Designing a nanobody against a plastocyanin-like domain

The target is a plastocyanin-like domain-containing protein from Streptosporangiaceae, and the sequence used here may be a single domain of it.

Target sequence: MTPPPARIDVTRGQIVRIMVRSDATDVAHVHGYDKAAYLEPNKPGTIAFLADQSGLFAVETHISDLQLLQLAVH

The binder is a nanobody (VHH) of 118 residues.

Starting sequence: EVQLVESGGGLVQAGGSLRLSCAASGSISPSSLMRWYRQAPGKQRELVASIVGSGIAAYVDSVKGRFTISRDNAENTLYLQMNSLKPEDTAVYYCWDQREDREGAEYWGQGTQVTVSS

The two are predicted to dock like this:
């Protein structure tokens, strides 16, 4: 069973920085903002962007198909 | 409505190359998540590669280094360049698109057959 993803609340206008680690090659992706990082073993991927749109945005990987967190921008 | 049509499949000898295309008959959002899947006889459909709107892509281990996924958002087309083909790559290959601006709607192509002879 997979635990539900954490929901992270941010204020619109903040810079969001997400660090993701993987044991395999993958891509981490913030839906809606279309920001992504390539992941390699032993190299953390970082996604950084201005959260200028309000809403609820999934952050997922697209080879392992994991939902990492949900970003709520207010 | 988006319809996806694959082409470029065929019969090829092991070690050969093919380039698959997937053309949309409607508009494609530049921020769509797109993928190639394949289904070999008697097996479940499996993911091959994923690409995000910005062009960042990743692959399953069995094709990494041999296949390249790419997209041309201006032409509404997704590609799969397949090199160093092996008989185990024999399958029907499917294009897949997920639209974020349409409540996450998923669209599938009808598939194109790739047959790799030894």
């Amino acid at each position: 069973m997979t635990p539900p993803p954490a929901r992270i609340d941010v204020t619109r206008g903040q810079i969001v920085r997400i660090m993701v680690r993987s044991d395999a090659t993958d891509v981490a992706h913030v839906h809606g903002y279309d920001k992504a990082a390539y992941l390699e073993p032993n190299k953390p991927g970082t996604i950084a962007f201005l959260a200028d749109q309000s809403g609820l945005f999934a952050v997922e990987t697209h080879i392992s198909d994991l939902q990492l967190l949900q970003l709520a921008v207010h | 409505e988006v319809q996806l049509v694959e082409s470029g499949g065929g019969l090829v000898q092991a070690g050969g190359s093919l380039r698959l295309s997937c053309a949309a008959s409607g508009s494609i959002s530049p921020s769509s998540l797109m993928r190639w899947y394949r289904q070999a006889p008697g097996k479940q459909r499996e993911l091959v590669a994923s690409i995000v709107g910005s062009g960042i892509a990743a692959y399953v281990d069995s094709v990494k280094g041999r296949f390249t996924i790419s997209r041309d958002n201006a032409e509404n087309t997704l590609y799969l360049q397949m090199n160093s083909l092996k008989p185990e790559d024999t399958a029907v290959y499917y294009c897949w698109d997920q639209r974020e601006d349409r409540e996450g709607a998923e669209y599938w192509g009808q598939g194109t057959q790739v047959t790799v002879s030894s």

Residues are numbered sequentially along each chain, without an antibody numbering scheme. All structures and binding outcomes here are predictions from a computer model of the interface, and none is measured.

The site is made of beta strands and their adjoining loops. It mixes hydrophobic target residues (V27, A36, A37, Y38 and I63) with histidines (H29, H31 and H62) and several acidic residues, among them D26, D34 and D65.

In the starting design, the nanobody meets this surface mainly through its first two binding loops, CDR1 and CDR2. Binder L33 and S50 rest against target H62, while binder R35 and S50 hydrogen bond to its backbone. R35 also forms a salt bridge with target D65. Binder V52 lies against target H29, and the backbone of binder S54 hydrogen bonds to target D34. Binder I56 covers target V27, A36, A37 and Y38. Binder A58 sits against target D26, V27 and I63, and L47 of the nanobody framework also touches I63. Each variant is made from the best design so far, called the incumbent, and is compared with it.

We begin with R35W in CDR1, and predicted affinity is lower. The arginine supplies both a positive charge for target D65 and a hydrogen bond to the backbone of target H62. Tryptophan is neutral, bulky and much less flexible, so it cannot keep the salt bridge. That loss is a likely cause, although the model gives no reliable placement for the variant and its contacts are unknown. The starting design remains the incumbent.

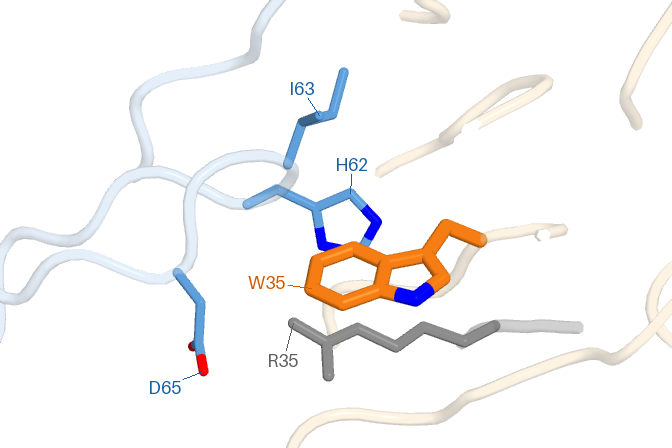
R35W with target H62, I63 and D65, showing the old side chain in gray, the new one in orange and the target's residues in blue. The close-ups each come from a single predicted structure, whose polar contacts are dashed; some don't hold up in repeat predictions, and the text doesn't count them.

S54N, in CDR2, is expected to hurt and is not kept. The serine bonds to target D34 through its backbone, which asparagine could in principle do too. Yet the variant does not settle into a trustworthy complex. One possibility is that the larger side chain crowds the loop or alters its shape, since even a backbone contact depends on the residue fitting its surroundings.

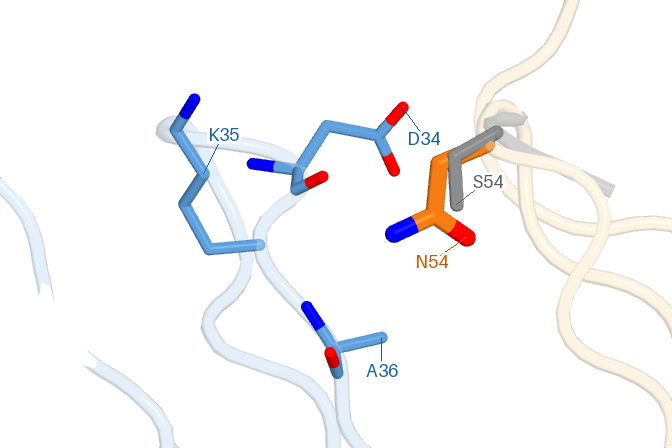
S54N, laid onto the earlier design's pose, with target D34, K35 and A36.

With V52T, also in CDR2, the modelled interface deteriorates. Valine lies against the ring of target H29. Threonine has almost the same shape but replaces a methyl group with a hydroxyl, and burying a hydroxyl is costly unless it finds a hydrogen-bonding partner. The variant's binding geometry is uncertain, so we can only infer that this position prefers a nonpolar surface. Valine stays.

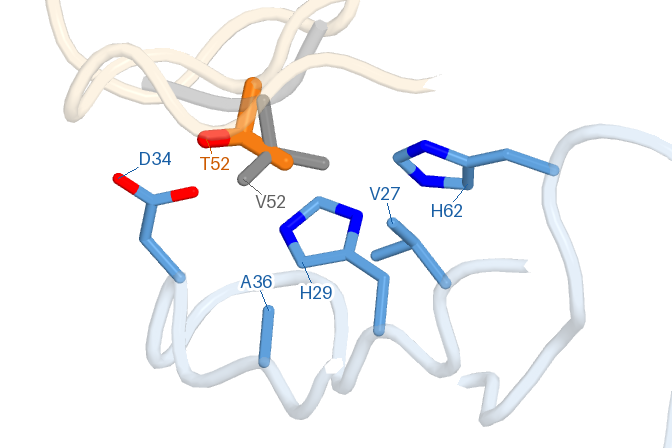
V52T with target V27, H29, D34, A36 and H62.

Further along CDR2, A58P lowers predicted affinity. The alanine fits against target D26, V27 and I63, whereas the proline variant cannot be placed with confidence. Proline adds a ring, removes the backbone NH and restricts backbone angles, and any of these could disturb a close fit. The edit is dropped.

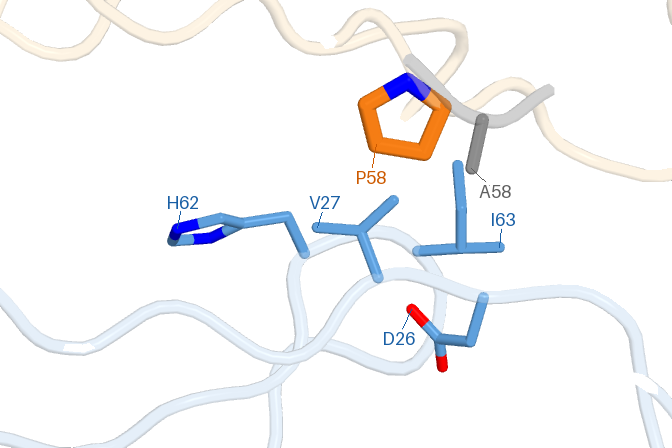
A58P with target D26, V27, H62 and I63.

The next CDR2 edit is G53E, for which predicted affinity is lower. Glycine only grazes target D34, and no dependable arrangement emerges with glutamate. Placing a carboxylate near that aspartate would bring like charges together, which makes repulsion a reasonable guess. The incumbent is still the starting design.

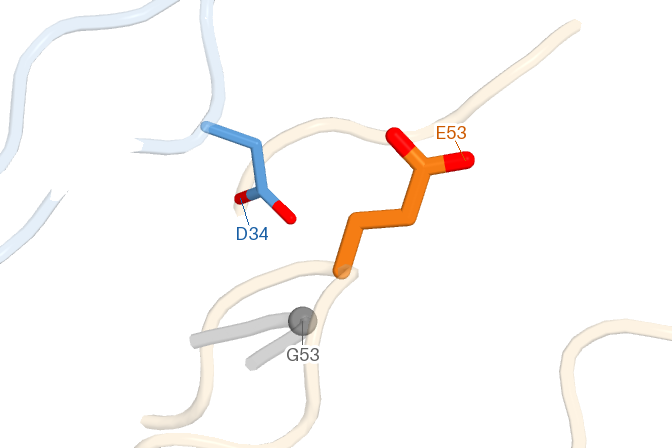
G53E with target D34.

I56F, in CDR2, leaves predicted affinity about the same. Phenylalanine covers the same target residues as isoleucine, namely V27, A36, A37 and Y38, and the backbone of binder A57 gains a hydrogen bond to target Y38. This patch seems to accept either a branched or an aromatic hydrophobic group. The added bond brings no clear advantage, and isoleucine is retained.

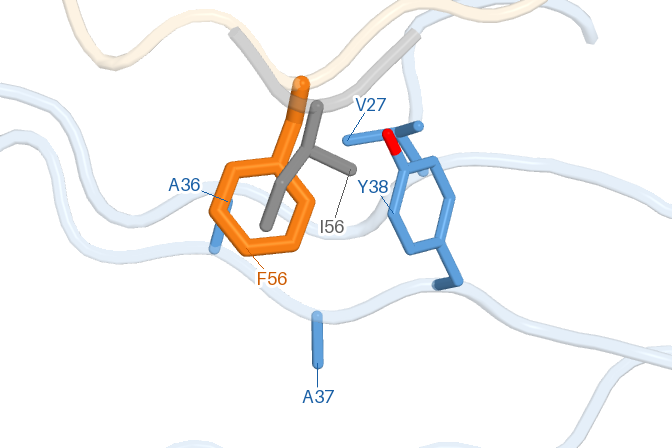
I56F with target V27, A36, A37 and Y38.

In CDR3, Q98R is expected to help. Glutamine makes only glancing contact with target H31, but arginine hydrogen bonds to H31 and forms a salt bridge with target E60. Its long side chain ends in a positive group rich in hydrogen bond donors, well suited to a histidine with an acid nearby. These gains apparently outweigh the loss of contact between binder I56 and target A37. The Q98R variant becomes the incumbent.

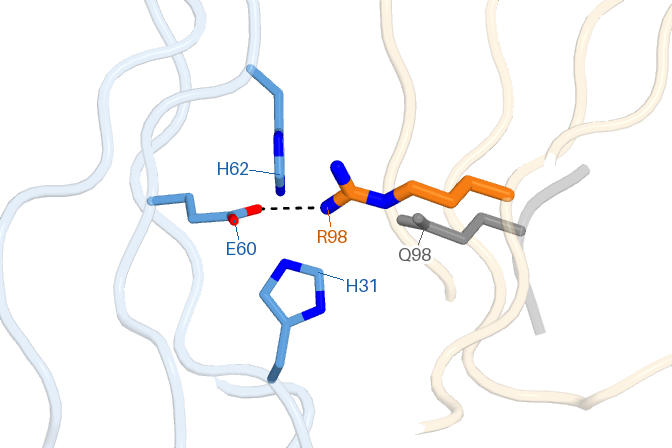
Q98R with target H31, E60 and H62.

S54N is now made on the design carrying R98, and predicted affinity is much lower. As before, the serine has a backbone hydrogen bond to target D34, and the model cannot say reliably how the asparagine variant sits. The arginine in CDR3 does not compensate, and seeing the same direction in two backgrounds strengthens the inference that asparagine fits poorly here. The incumbent keeps S54.

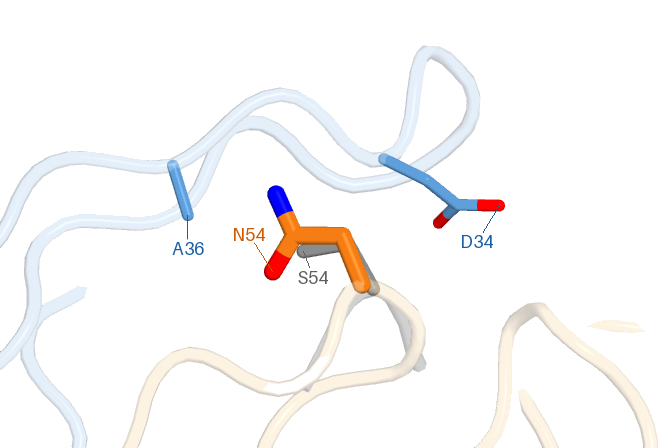
S54N with target D34 and A36.

With E100G in CDR3, the modelled interface improves. The glutamate looks well connected, since it leans on target H31 and hydrogen bonds both to H31 and to the backbone of target G32. However, it also holds a negative charge close to target D34. Glycine gives up the side chain and bonds to H31 through its backbone, while binder R102 gains contact with target Q67. Relief of repulsion is a plausible explanation, and extra loop flexibility may contribute. A residue with several contacts can therefore still be worth replacing. E100G is carried forward with Q98R.

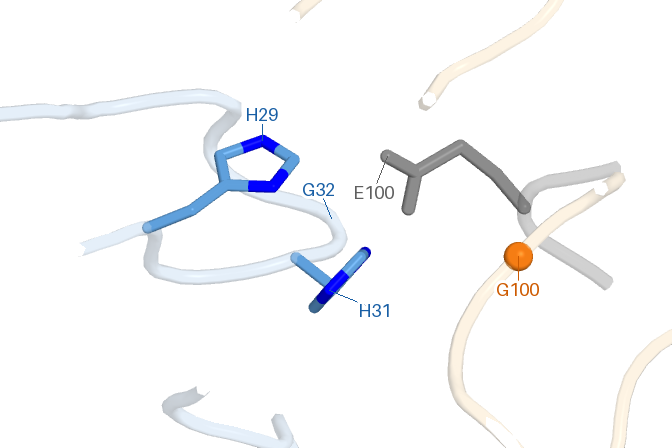
E100G with target H29, H31 and G32.

At the end of CDR2, Y59T gives higher predicted affinity. Tyrosine and threonine both merely brush target T25 and I63, so the contacts do not explain the gain. The incumbent is now Y59T/Q98R/E100G.

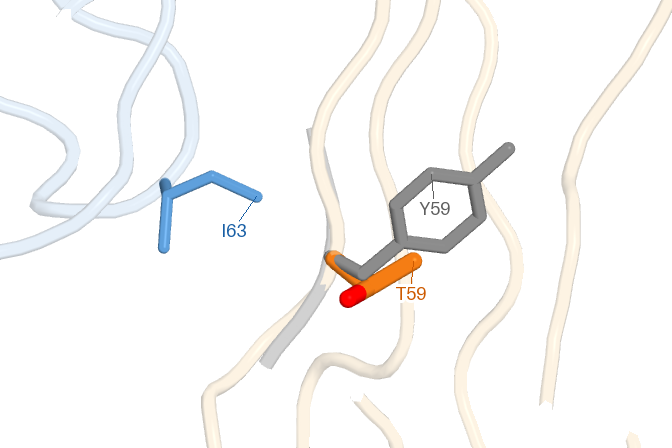
Y59T with target I63.

G53H, in CDR2, is expected to make little difference and is not adopted. In this incumbent the glycine has no consistent contact with the target, while histidine lies against target D34 and hydrogen bonds to it. The new bond may only repay the cost of shedding water or losing glycine's flexibility. Because a large side chain is tolerated here, the earlier G53E result looks more like a matter of charge than of size, although the two backgrounds differ.

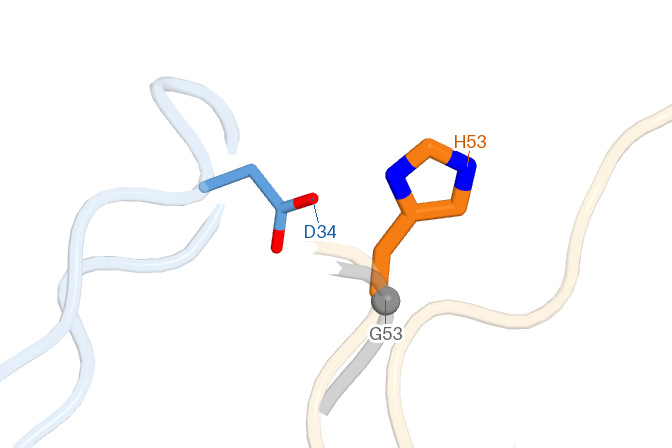
G53H with target D34.

For L33V in CDR1, predicted affinity is essentially unchanged. The shorter valine still touches target H62, and the contacts around it rearrange. Binder R35 trades its hydrogen bond with the backbone of H62 for one with the side chain, binder V52 gains contact with H62, and binder R98 loses its hydrogen bond to target H31. Gains and losses appear to cancel, and leucine stays.

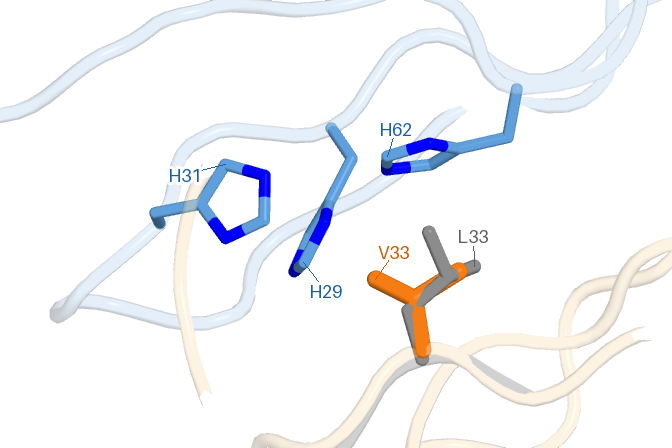
L33V with target H29, H31 and H62.

With A57P in CDR2, the modelled interface deteriorates sharply. Alanine makes only marginal contact with target V27 and Y38, and proline keeps just a light touch on Y38. On either side, binder I56 loses its contact with target A37, which is present again in this incumbent, and binder A58 gains one with target V27. Such small shifts hardly account for so large an effect. Proline may instead strain the backbone that positions these neighbours. The edit is discarded.

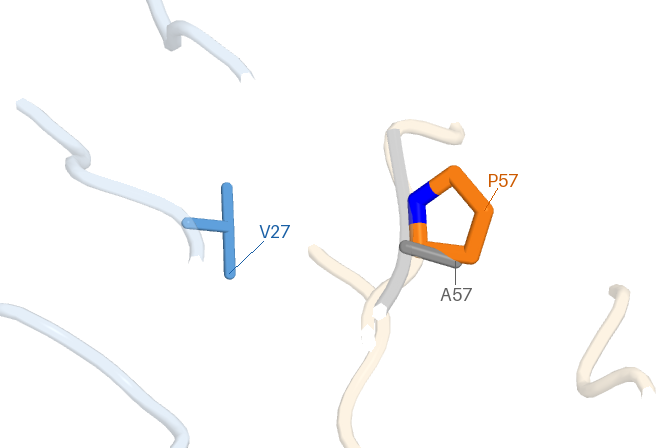
A57P with target V27.

S50R, at the start of CDR2, is expected to hurt considerably. The small serine tucks against target H62 and hydrogen bonds to its backbone, but with arginine the model finds no convincing way to seat the nanobody. There is probably too little room for so long a side chain. Compare Q98R: an acidic target does not make arginine useful at every position. Serine is retained.

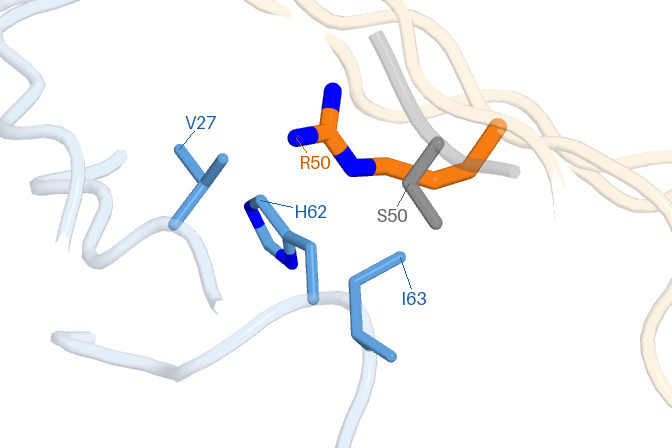
S50R with target V27, H62 and I63.

Predicted affinity is lower with D101Y in CDR3. The aspartate rests against target H31 and target A58. Tyrosine keeps H31, exchanges target A58 for target L56 and F57, and hydrogen bonds to the backbone of L56. Binder S54 also recovers its backbone bond to target D34, which the incumbent by now lacks. Against these gains, binder R102 loses both its backbone hydrogen bond to target E60 and its contact with target Q67. The ring may win its new contacts by pulling its neighbour out of place, so an edit has to be judged across the whole loop. The incumbent stands.

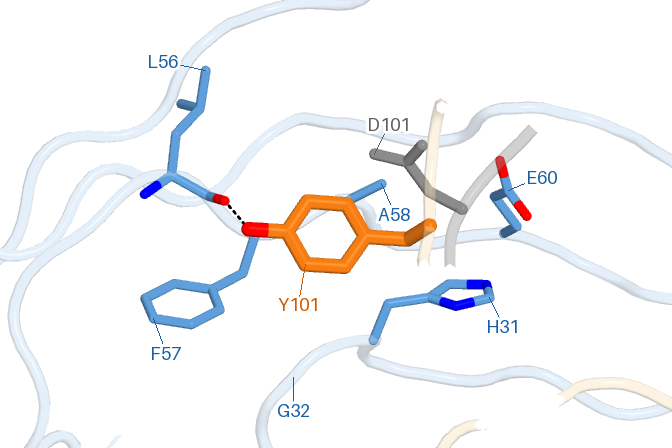
D101Y with target H31, G32, L56, F57, A58 and E60.

Back in the binder's CDR2, A58L makes predicted affinity much lower. In the incumbent, this alanine nestles against target D26, Y38 and I63. Leucine keeps the nonpolar character but adds considerable volume, and the placement of the variant is unresolved. Crowding is the simplest inference, and the edit is not kept.

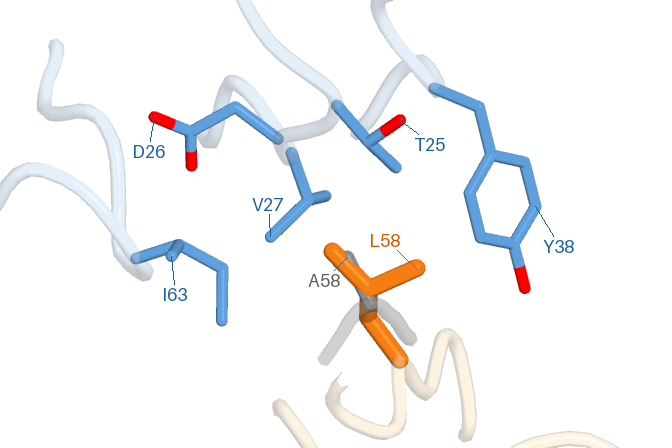
A58L with target T25, D26, V27, Y38 and I63.

A58H, at the same binder position, is expected to hurt greatly. Histidine could in principle hydrogen bond to target D26 or stack on target Y38, but no reliable complex replaces the one in which alanine meets those residues and target I63. Proline, leucine and histidine differ widely in chemistry, yet all are larger than alanine and all fare worse, which suggests a tight limit on space. Alanine stays.

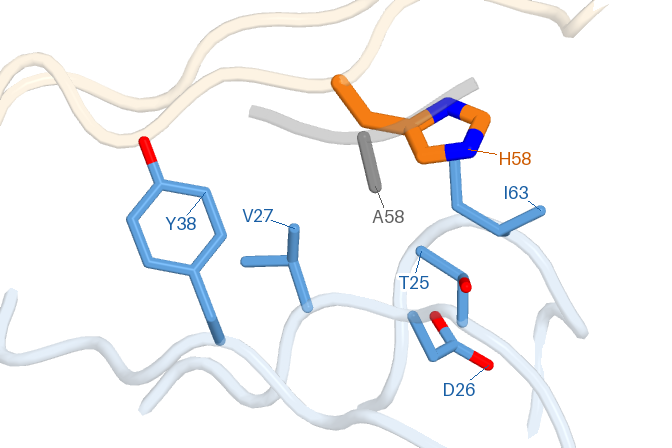
A58H with target T25, D26, V27, Y38 and I63.

The best design overall is Y59T/Q98R/E100G. Its predicted affinity is much higher than that of the starting design, and its interface is modelled with confidence.

Final sequence: EVQLVESGGGLVQAGGSLRLSCAASGSISPSSLMRWYRQAPGKQRELVASIVGSGIAATVDSVKGRFTISRDNAENTLYLQMNSLKPEDTAVYYCWDRRGDREGAEYWGQGTQVTVSS

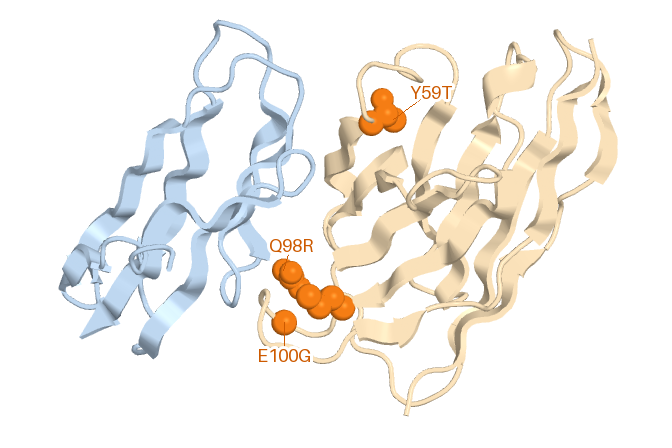
The whole final complex, with the target in pale blue, the binder in pale orange and the side chains changed by Y59T/Q98R/E100G as orange spheres.

The predictions favor a binder that fits closely around target H62 and I63. On the binder, this means arginine at 35 to pair with target D65, a small hydrogen-bonding serine at 50, and an aliphatic residue at 33, where leucine and valine do about equally well. Along CDR2 they favor nonpolar valine at 52 against target H29, isoleucine or phenylalanine at 56 over the hydrophobic patch, and small alanine at 58. In the final model binder S31, L47 and K64 also contact target D34, I63 and T25 respectively, though no variant tests them.

In CDR3, the predictions favor arginine at 98 to reach target H31 and E60, and glycine over glutamate at 100. They also favor keeping aspartate over tyrosine at 101, with binder R102 lying against target E60 and Q67. Threonine is preferred to tyrosine at binder position 59, for reasons the contacts do not reveal. The changes to avoid in the binder, on this computed evidence, are negative charge near target D34 at 53 or 100, bulk at 50 or 58, proline at 57 or 58, asparagine at 54, threonine at 52, and tryptophan in place of the salt-bridging arginine at 35.